The target is a putative gamma-glutamylcyclotransferase from Croceicoccus, possibly a single domain of it. The site combines a strand, several helical stretches and neighbouring loops, and our binder is an antibody Fv. Its structures and binding effects, however plausible, are computed rather than measured.

Target sequence: MLRHLFLYGTLQADTDTPMARWLAPKLRRAHRASLAGRLIAVASRGGYYPALMTVGDHRRVQGTLVQAALSPRDWRILDRYEGAEYRRERVWVRAPDGVVRADVYRWAGARPPGTVPIWHGDFPQWLAERGASPYRGS

Starting binder: VH: EVQLVQSGAEVKKPGSSVKVSCKASGGTISNHAVNWVRQAPGQGLEWMGGIVPKNDRINYAQKFQGRVTITADESTSTAYMELSSLRSEDTAVYFCARSTEESYRILDIWGQGTMVTVSS VL: QSVLTQPPSASGTPGLRVTISCSGSSSIFAYLTVNWYQHLPGTAPKLLIHSNNKRPSGVPDRFSGSKSGTSASLAISGLQSEDEADYYCAAYQGILFVWVFGGGTKLTVL

Computed backbone of the complex, before any changes:
Amino acid sequence: MLRHLFLYGTLQADTDTPMARWLAPKLRRAHRASLAGRLIAVASRGGYYPALMTVGDHRRVQGTLVQAALSPRDWRILDRYEGAEYRRERVWVRAPDGVVRADVYRWAGARPPGTVPIWHGDFPQWLAERGASPYRGS
Amino acid sequence: EVQLVQSGAEVKKPGSSVKVSCKASGGTISNHAVNWVRQAPGQGLEWMGGIVPKNDRINYAQKFQGRVTITADESTSTAYMELSSLRSEDTAVYFCARSTEESYRILDIWGQGTMVTVSS
Amino acid sequence: QSVLTQPPSASGTPGLRVTISCSGSSSIFAYLTVNWYQHLPGTAPKLLIHSNNKRPSGVPDRFSGSKSGTSASLAISGLQSEDEADYYCAAYQGILFVWVFGGGTKLTVL
């Protein structure tokens, strides 16, 4: 079944990683999009990763809205990849064709240490401004 | 060996449409991305859009959104690009290109090109 | 519009080495792989390098590619007269299904 998913971190980048290769054939449509919310960068040993802290703020988070054909097993794989500190929630996303309901991974754990606000809501742009590297994981 | 064979050259009037075909021989297009790239005289290569036929995944460059339609017929291994409301600036050679299957990030097989001339 | 910037021209001497640069204007290009295409007018473009630095079968080893951050480079050693062509860098944003081509570099062999 097709579902909308909002990506605001490393999965929106097209890299030659196992997760990127796994996701690509499941996609149908994609657009740049935004949602109301607050974004932070979380420092780690290997770089930064983003966390969506608040949904429904006057600020906007920039990302990529995808339409994806994911089975229940596929959703479990994606949930495991994102990690236990994130919760998958349905939210309103502004896309070129209008506002749509989409899944997003929002931070649901304790506030991580070493965080920096991303006031303009765009994680790749924030990395570029600071000369910072993204956390790649494995 | 897989080849992409495109339809022949066309001369069109401003305001009309053109539909260019791209047929794969010796292979299929179903699990590949087929992309359309044009080159106007004296200009560089410009991506117009693409399709993954198996998934009916389609996207267009913003410049061509609303004027371009890309389709595919898996049974004939043929992709099509239709450009409407033609202008003289649309005079170009139009190429199709097929990706590798994995992640679609490599365009390794290209058609011979189709010259489309738009003039009064 | 192109977000990959190449010099519009380059020249080199037969037998020597030439490089062609490609710069991405957006930080997203640090995450993308770069491909290189050789294009002789009147023919189809030919894949020369994929995945930043990989040569497909049949491409001579005098062609090489590299990438660092948002910048990529194509190098041609042992330059030959038949290398005179247009060269394009390209990147694919797979989640968005968008291709970007650089403006192209016309290489002249002197």

Numbering is sequential along each chain. Binder residues are marked heavy or light; unmarked residues belong to the target. Initially, heavy CDR-H2 lies against P25, L27 and R28, while CDR-H3 forms salt bridges with D16 and R21. Light CDR-L1 meets A13 and the region around P124, and CDR-L3 reaches Q12, D14, L27 and A30. This design is our current lead until a mutant outperforms it.

Suppose we drop the mutant with heavy I58L and light Q93Y. Would we miss a better binder?

Result: No, predicted binding declines. Neither original residue, in CDR-H2 and CDR-L3 respectively, holds a steady target contact. The mutant's placement is uncertain, so contacts cannot explain the decline.

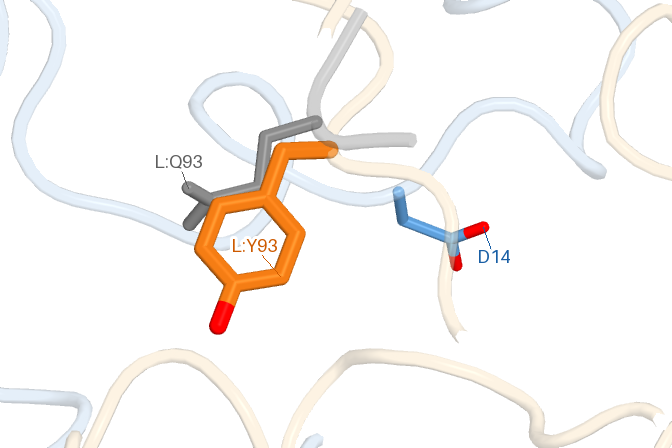
Light Q93Y near D14, with the old side chain gray, the new one orange and target residues blue. Here and below, any dashes link polar atoms that lie close in one sampled model; the discussion ignores those that don't recur across predictions.

Does heavy I58L together with light F97M affect binding?

Result: It seems to: predicted binding weakens. Light F97, in CDR-L3, also starts without a steady contact. Again the model cannot place the mutant reliably, and we cannot blame either mutation alone.

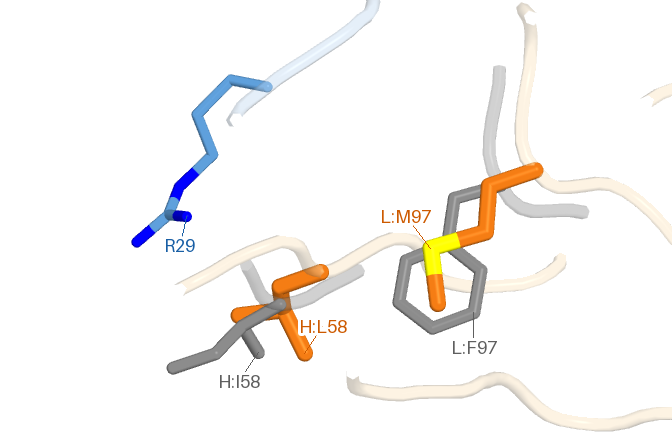
Heavy I58L and light F97M, shown with R29.

Following heavy I58L and light I95S, how does the binder compare with the current lead?

Result: It is predicted to bind better and becomes the lead. The binder shifts, and heavy L58 forms a backbone-to-backbone hydrogen bond with R28. In CDR-L3, light I95 lay against Q12 and L27; the smaller, polar serine meets A13 and hydrogen-bonds to D14.

Heavy D56 and R57 gain hydrogen bonds, while heavy N55 loses its bond to P25. Better pairing along the target's strand may help, but the mutations share the credit.

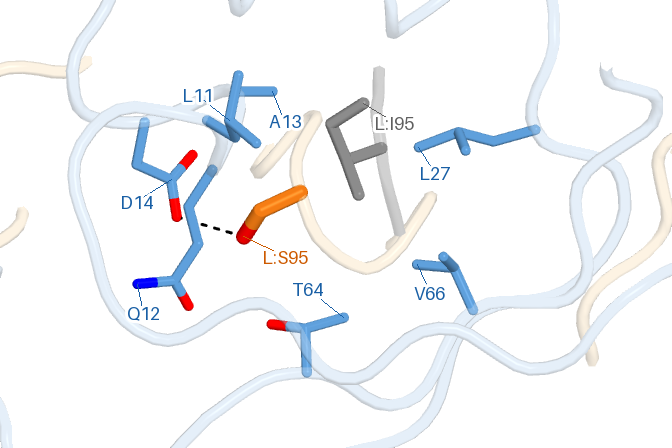
Light I95S among Q12, A13, D14 and L27.

Would skipping light G94S mean missing a better binder?

Result: Yes, predicted binding improves, so we keep it. In the lead, this CDR-L3 glycine only grazes A13 and D14. Serine makes a backbone hydrogen bond to D14, although light Q93 loses its own bond there. Being less flexible than glycine, serine may steady the loop.

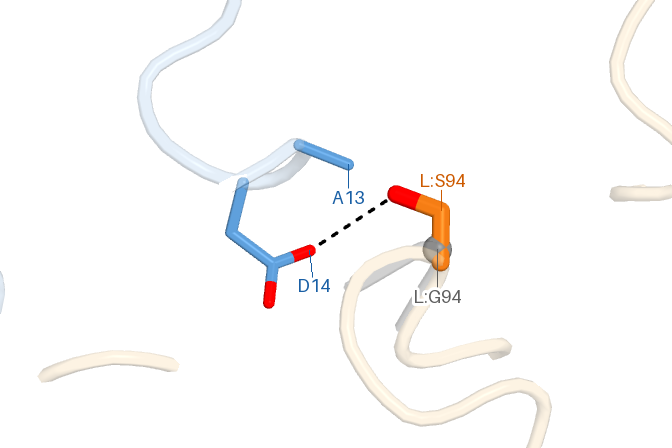
Light G94S beside A13 and D14.

Tell me whether light F97M alone affects binding.

Result: It doesn't appear to in the prediction, and the lead stands. Phenylalanine rests on L27, R29 and A30; flexible methionine covers these and R28. Heavy D56 gains a salt bridge with R29, but heavy R57 loses its hydrogen bond to L27, so the changes may cancel.

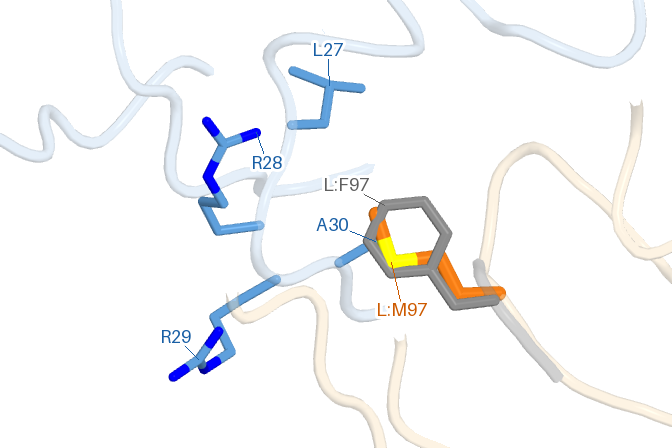
Light F97M against L27, R28, R29 and A30.

How does heavy N59I compare with the current lead?

Result: It is predicted to bind worse. This CDR-H2 asparagine brushes A30 and H31, and isoleucine makes similarly faint contact with R28, R29 and A30. Neighbouring heavy L58 loses its backbone bond to R28, suggesting that a hydrophobic side chain here disturbs the strand pairing.

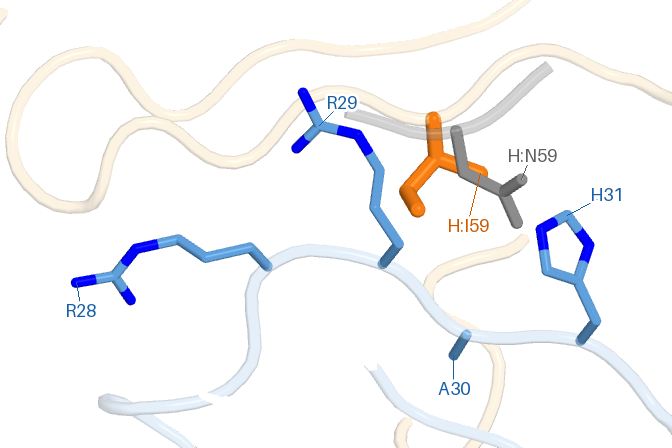
Heavy N59I near R28, R29, A30 and H31.

If we pass over light Q93Y on its own, do we lose a better binder?

Result: No, predicted binding declines. Glutamine and tyrosine both only skim D14. The aromatic ring adds no useful contact, but the contacts do not explain why it does harm.

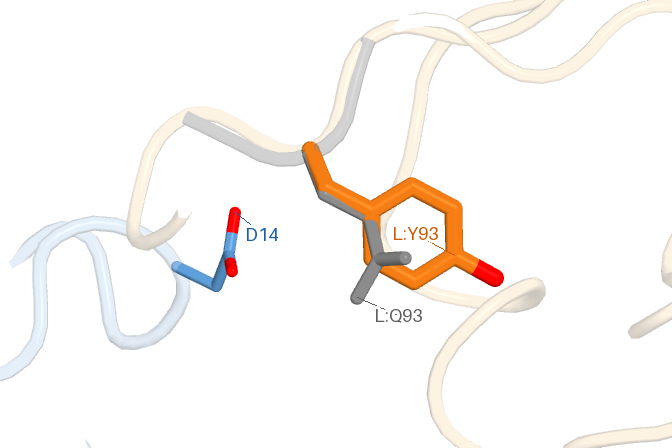
Light Q93Y next to D14.

Does light S94N make a difference to binding?

Result: It seems to: predicted binding weakens sharply. Serine's backbone hydrogen bond to D14 disappears, and asparagine leans on A13 instead. That lost bond is a plausible cause, reminding us that a side chain can influence what its backbone reaches.

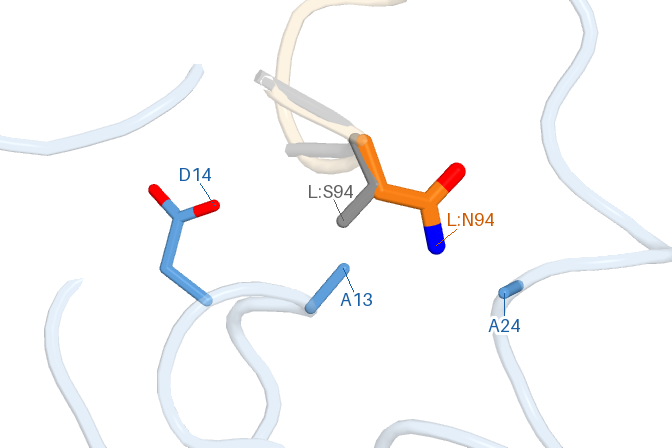
Light S94N with A13, D14 and A24.

Following heavy N59L, where does the binder stand against the current lead?

Result: It is predicted to bind far worse. Asparagine's faint contacts with A30 and H31 give way to a complex too uncertain to interpret. Both leucine and isoleucine fare poorly here, which suggests a preference for a polar residue.

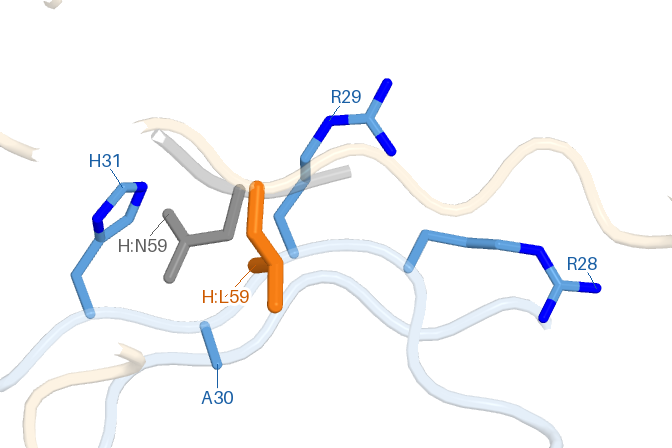
Heavy N59L laid onto the earlier design's pose, beside R28, R29, A30 and H31.

Suppose we set aside the combination of light S27M, S95I and F97M. Would we miss a better binder?

Result: Yes, it is predicted to bind better, and all three carry forward. In CDR-L1, light S27 scarcely reached Q125, A128 and E129, whereas methionine rests on L127, A128 and G131. The restored light I95 trades serine's hydrogen bond to D14 for contact with Q12, L23, A24 and L27. Light M97 again adds R28 to phenylalanine's contacts.

As the binder shifts, heavy D56 gains a salt bridge with R29 and heavy N55 regains its bond to P25. Broader hydrophobic packing may explain the gain, though no single mutation can claim it.

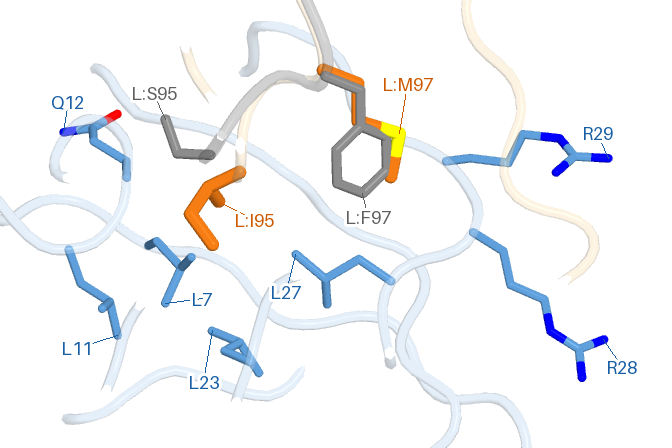
Light S95I and F97M, with the old binder laid onto the new pose, near Q12, L23, L27, R28 and R29.

Tell me whether heavy L58I with light L32I affects binding.

Result: It seems to: predicted binding weakens greatly. Heavy L58 bonded to the R28 backbone and lay against R29; isoleucine hardly reaches either, and heavy D56 loses its R29 salt bridge. In CDR-L1, light L32 grazed A13 and T15, and its replacement grazes only A13. Isoleucine's branch near the backbone may upset the strand pairing, but the two mutations are not separated.

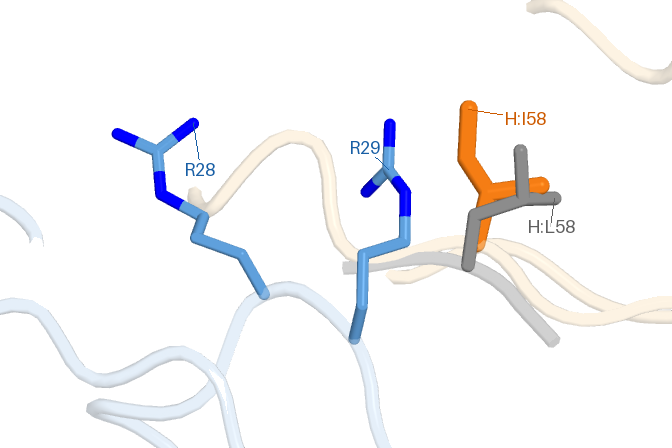
Heavy L58I beside R28 and R29.

How does light L32E measure up to the current lead?

Result: It is predicted to bind far worse. Leucine's slight contact with A13 and T15 vanishes, and light M27, Y31 and I95 each lose a contact. Glutamate may sit poorly near the acidic D14 and D16, or leucine may support the surrounding loops.

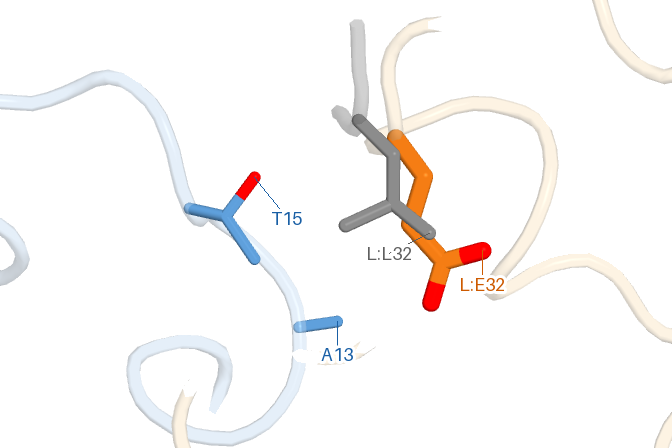
Light L32E near A13 and T15.

Would leaving out the mutant with light I28R and S94L cost us a better binder?

Result: Yes, predicted binding improves greatly, and it becomes the lead. In CDR-L1, light I28 touched A13 and P124. Arginine keeps P124 and forms a salt bridge with D122, despite approaching the like-charged R32.

Light S94 had by now only faint contact with D14 and A24; leucine restores the D14 backbone bond and nestles against A20 and A24. Heavy N59 also gains a hydrogen bond to the A30 backbone. Charge pairing and hydrophobic fit may both contribute, but neither mutation is tested alone.

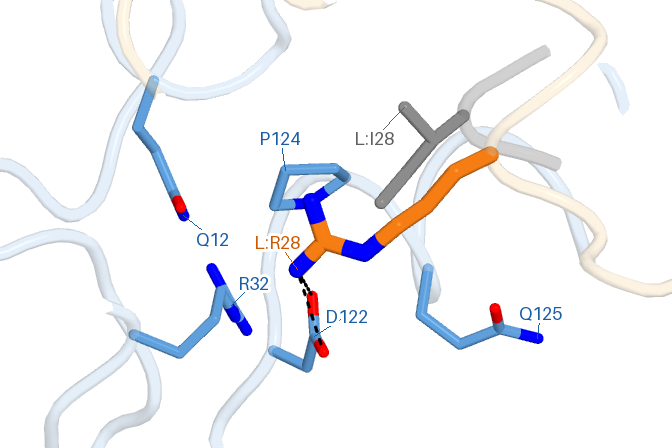
Light I28R, with the old binder laid onto the new pose, near R32, D122 and P124.

Do heavy D56F and light L94Y together affect binding?

Result: They seem to: predicted binding weakens sharply. In CDR-H2, heavy D56 made salt bridges with R28 and R29 and a backbone bond to R29; uncharged phenylalanine merely rests on R28. Light Y94 keeps leucine's A20 and A24 contacts and adds R21, but loses the D14 bond. Heavy L58's bond to R28 also goes. The added aromatic contact apparently cannot replace these polar links.

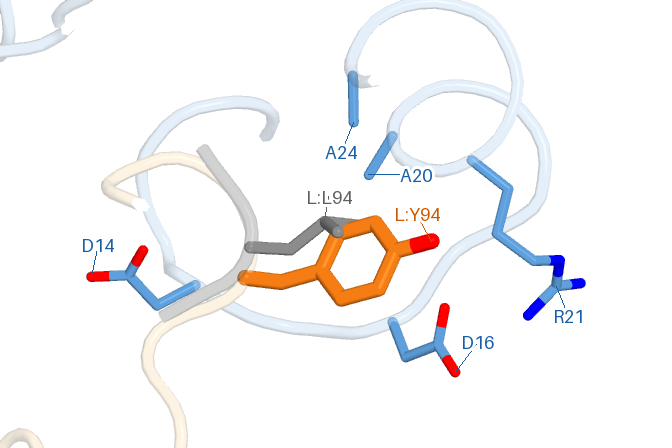
Light L94Y among D14, A20, R21 and A24.

Following heavy N55S, R57K and R105Y, how does the binder compare with the current lead?

Result: It is predicted to bind far worse. In CDR-H2, heavy N55 hydrogen-bonded to the P25 backbone, while the shorter serine only brushes R28. Heavy K57 keeps arginine's bond to the A24 backbone and adds one to L27, but no longer packs against A24. In CDR-H3, heavy R105 paired with D16, whereas tyrosine finds no steady partner. Heavy N59 loses its A30 bond too. These losses probably outweigh the gains, though we cannot apportion the blame.

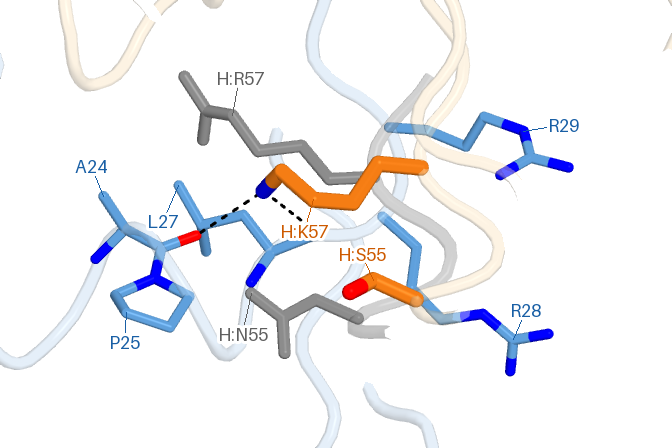
Heavy R57K and N55S near A24, P25, L27 and R28.

The best design overall carries heavy I58L and light S27M, I28R, G94L and F97M, with light I95 back as it began. It is predicted to bind far better than the start, with a confidently modelled interface.

Final binder: VH: EVQLVQSGAEVKKPGSSVKVSCKASGGTISNHAVNWVRQAPGQGLEWMGGIVPKNDRLNYAQKFQGRVTITADESTSTAYMELSSLRSEDTAVYFCARSTEESYRILDIWGQGTMVTVSS VL: QSVLTQPPSASGTPGLRVTISCSGSSMRFAYLTVNWYQHLPGTAPKLLIHSNNKRPSGVPDRFSGSKSGTSASLAISGLQSEDEADYYCAAYQLILMVWVFGGGTKLTVL

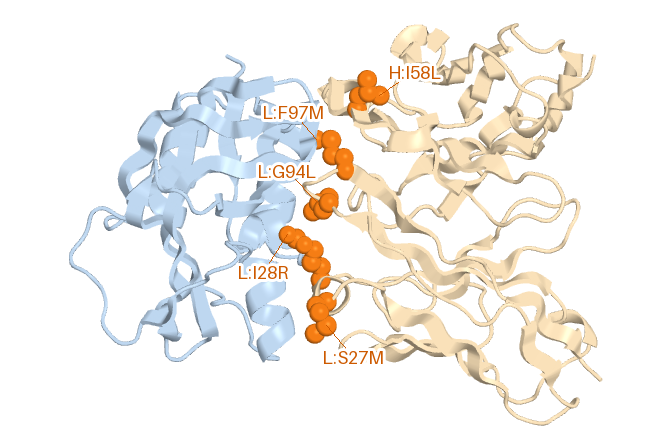
The final complex, with the target pale blue, the binder pale orange and side chains that differ from the start as orange spheres.

So what does this target want? Along the stretch from A24 to A30, the predictions favor hydrogen bonds to its backbone, supplied by heavy N55, R57, L58 and N59. They favor opposite charges at its charged residues: acidic heavy D56 for R28 and R29, basic heavy R105 for D16, and basic light R28 for D122.

They also favor hydrophobic side chains at light 94, 95 and 97, covering A20, A24 and L27 through A30, while the CDR-L3 backbone holds D14. Light M27 and Y31 cover the helix around A128. Several of these preferences rest on combined mutations. The clearest things to avoid, from single mutants, are isoleucine or leucine at heavy 59, glutamate at light 32, tyrosine at light 93 and asparagine at light 94.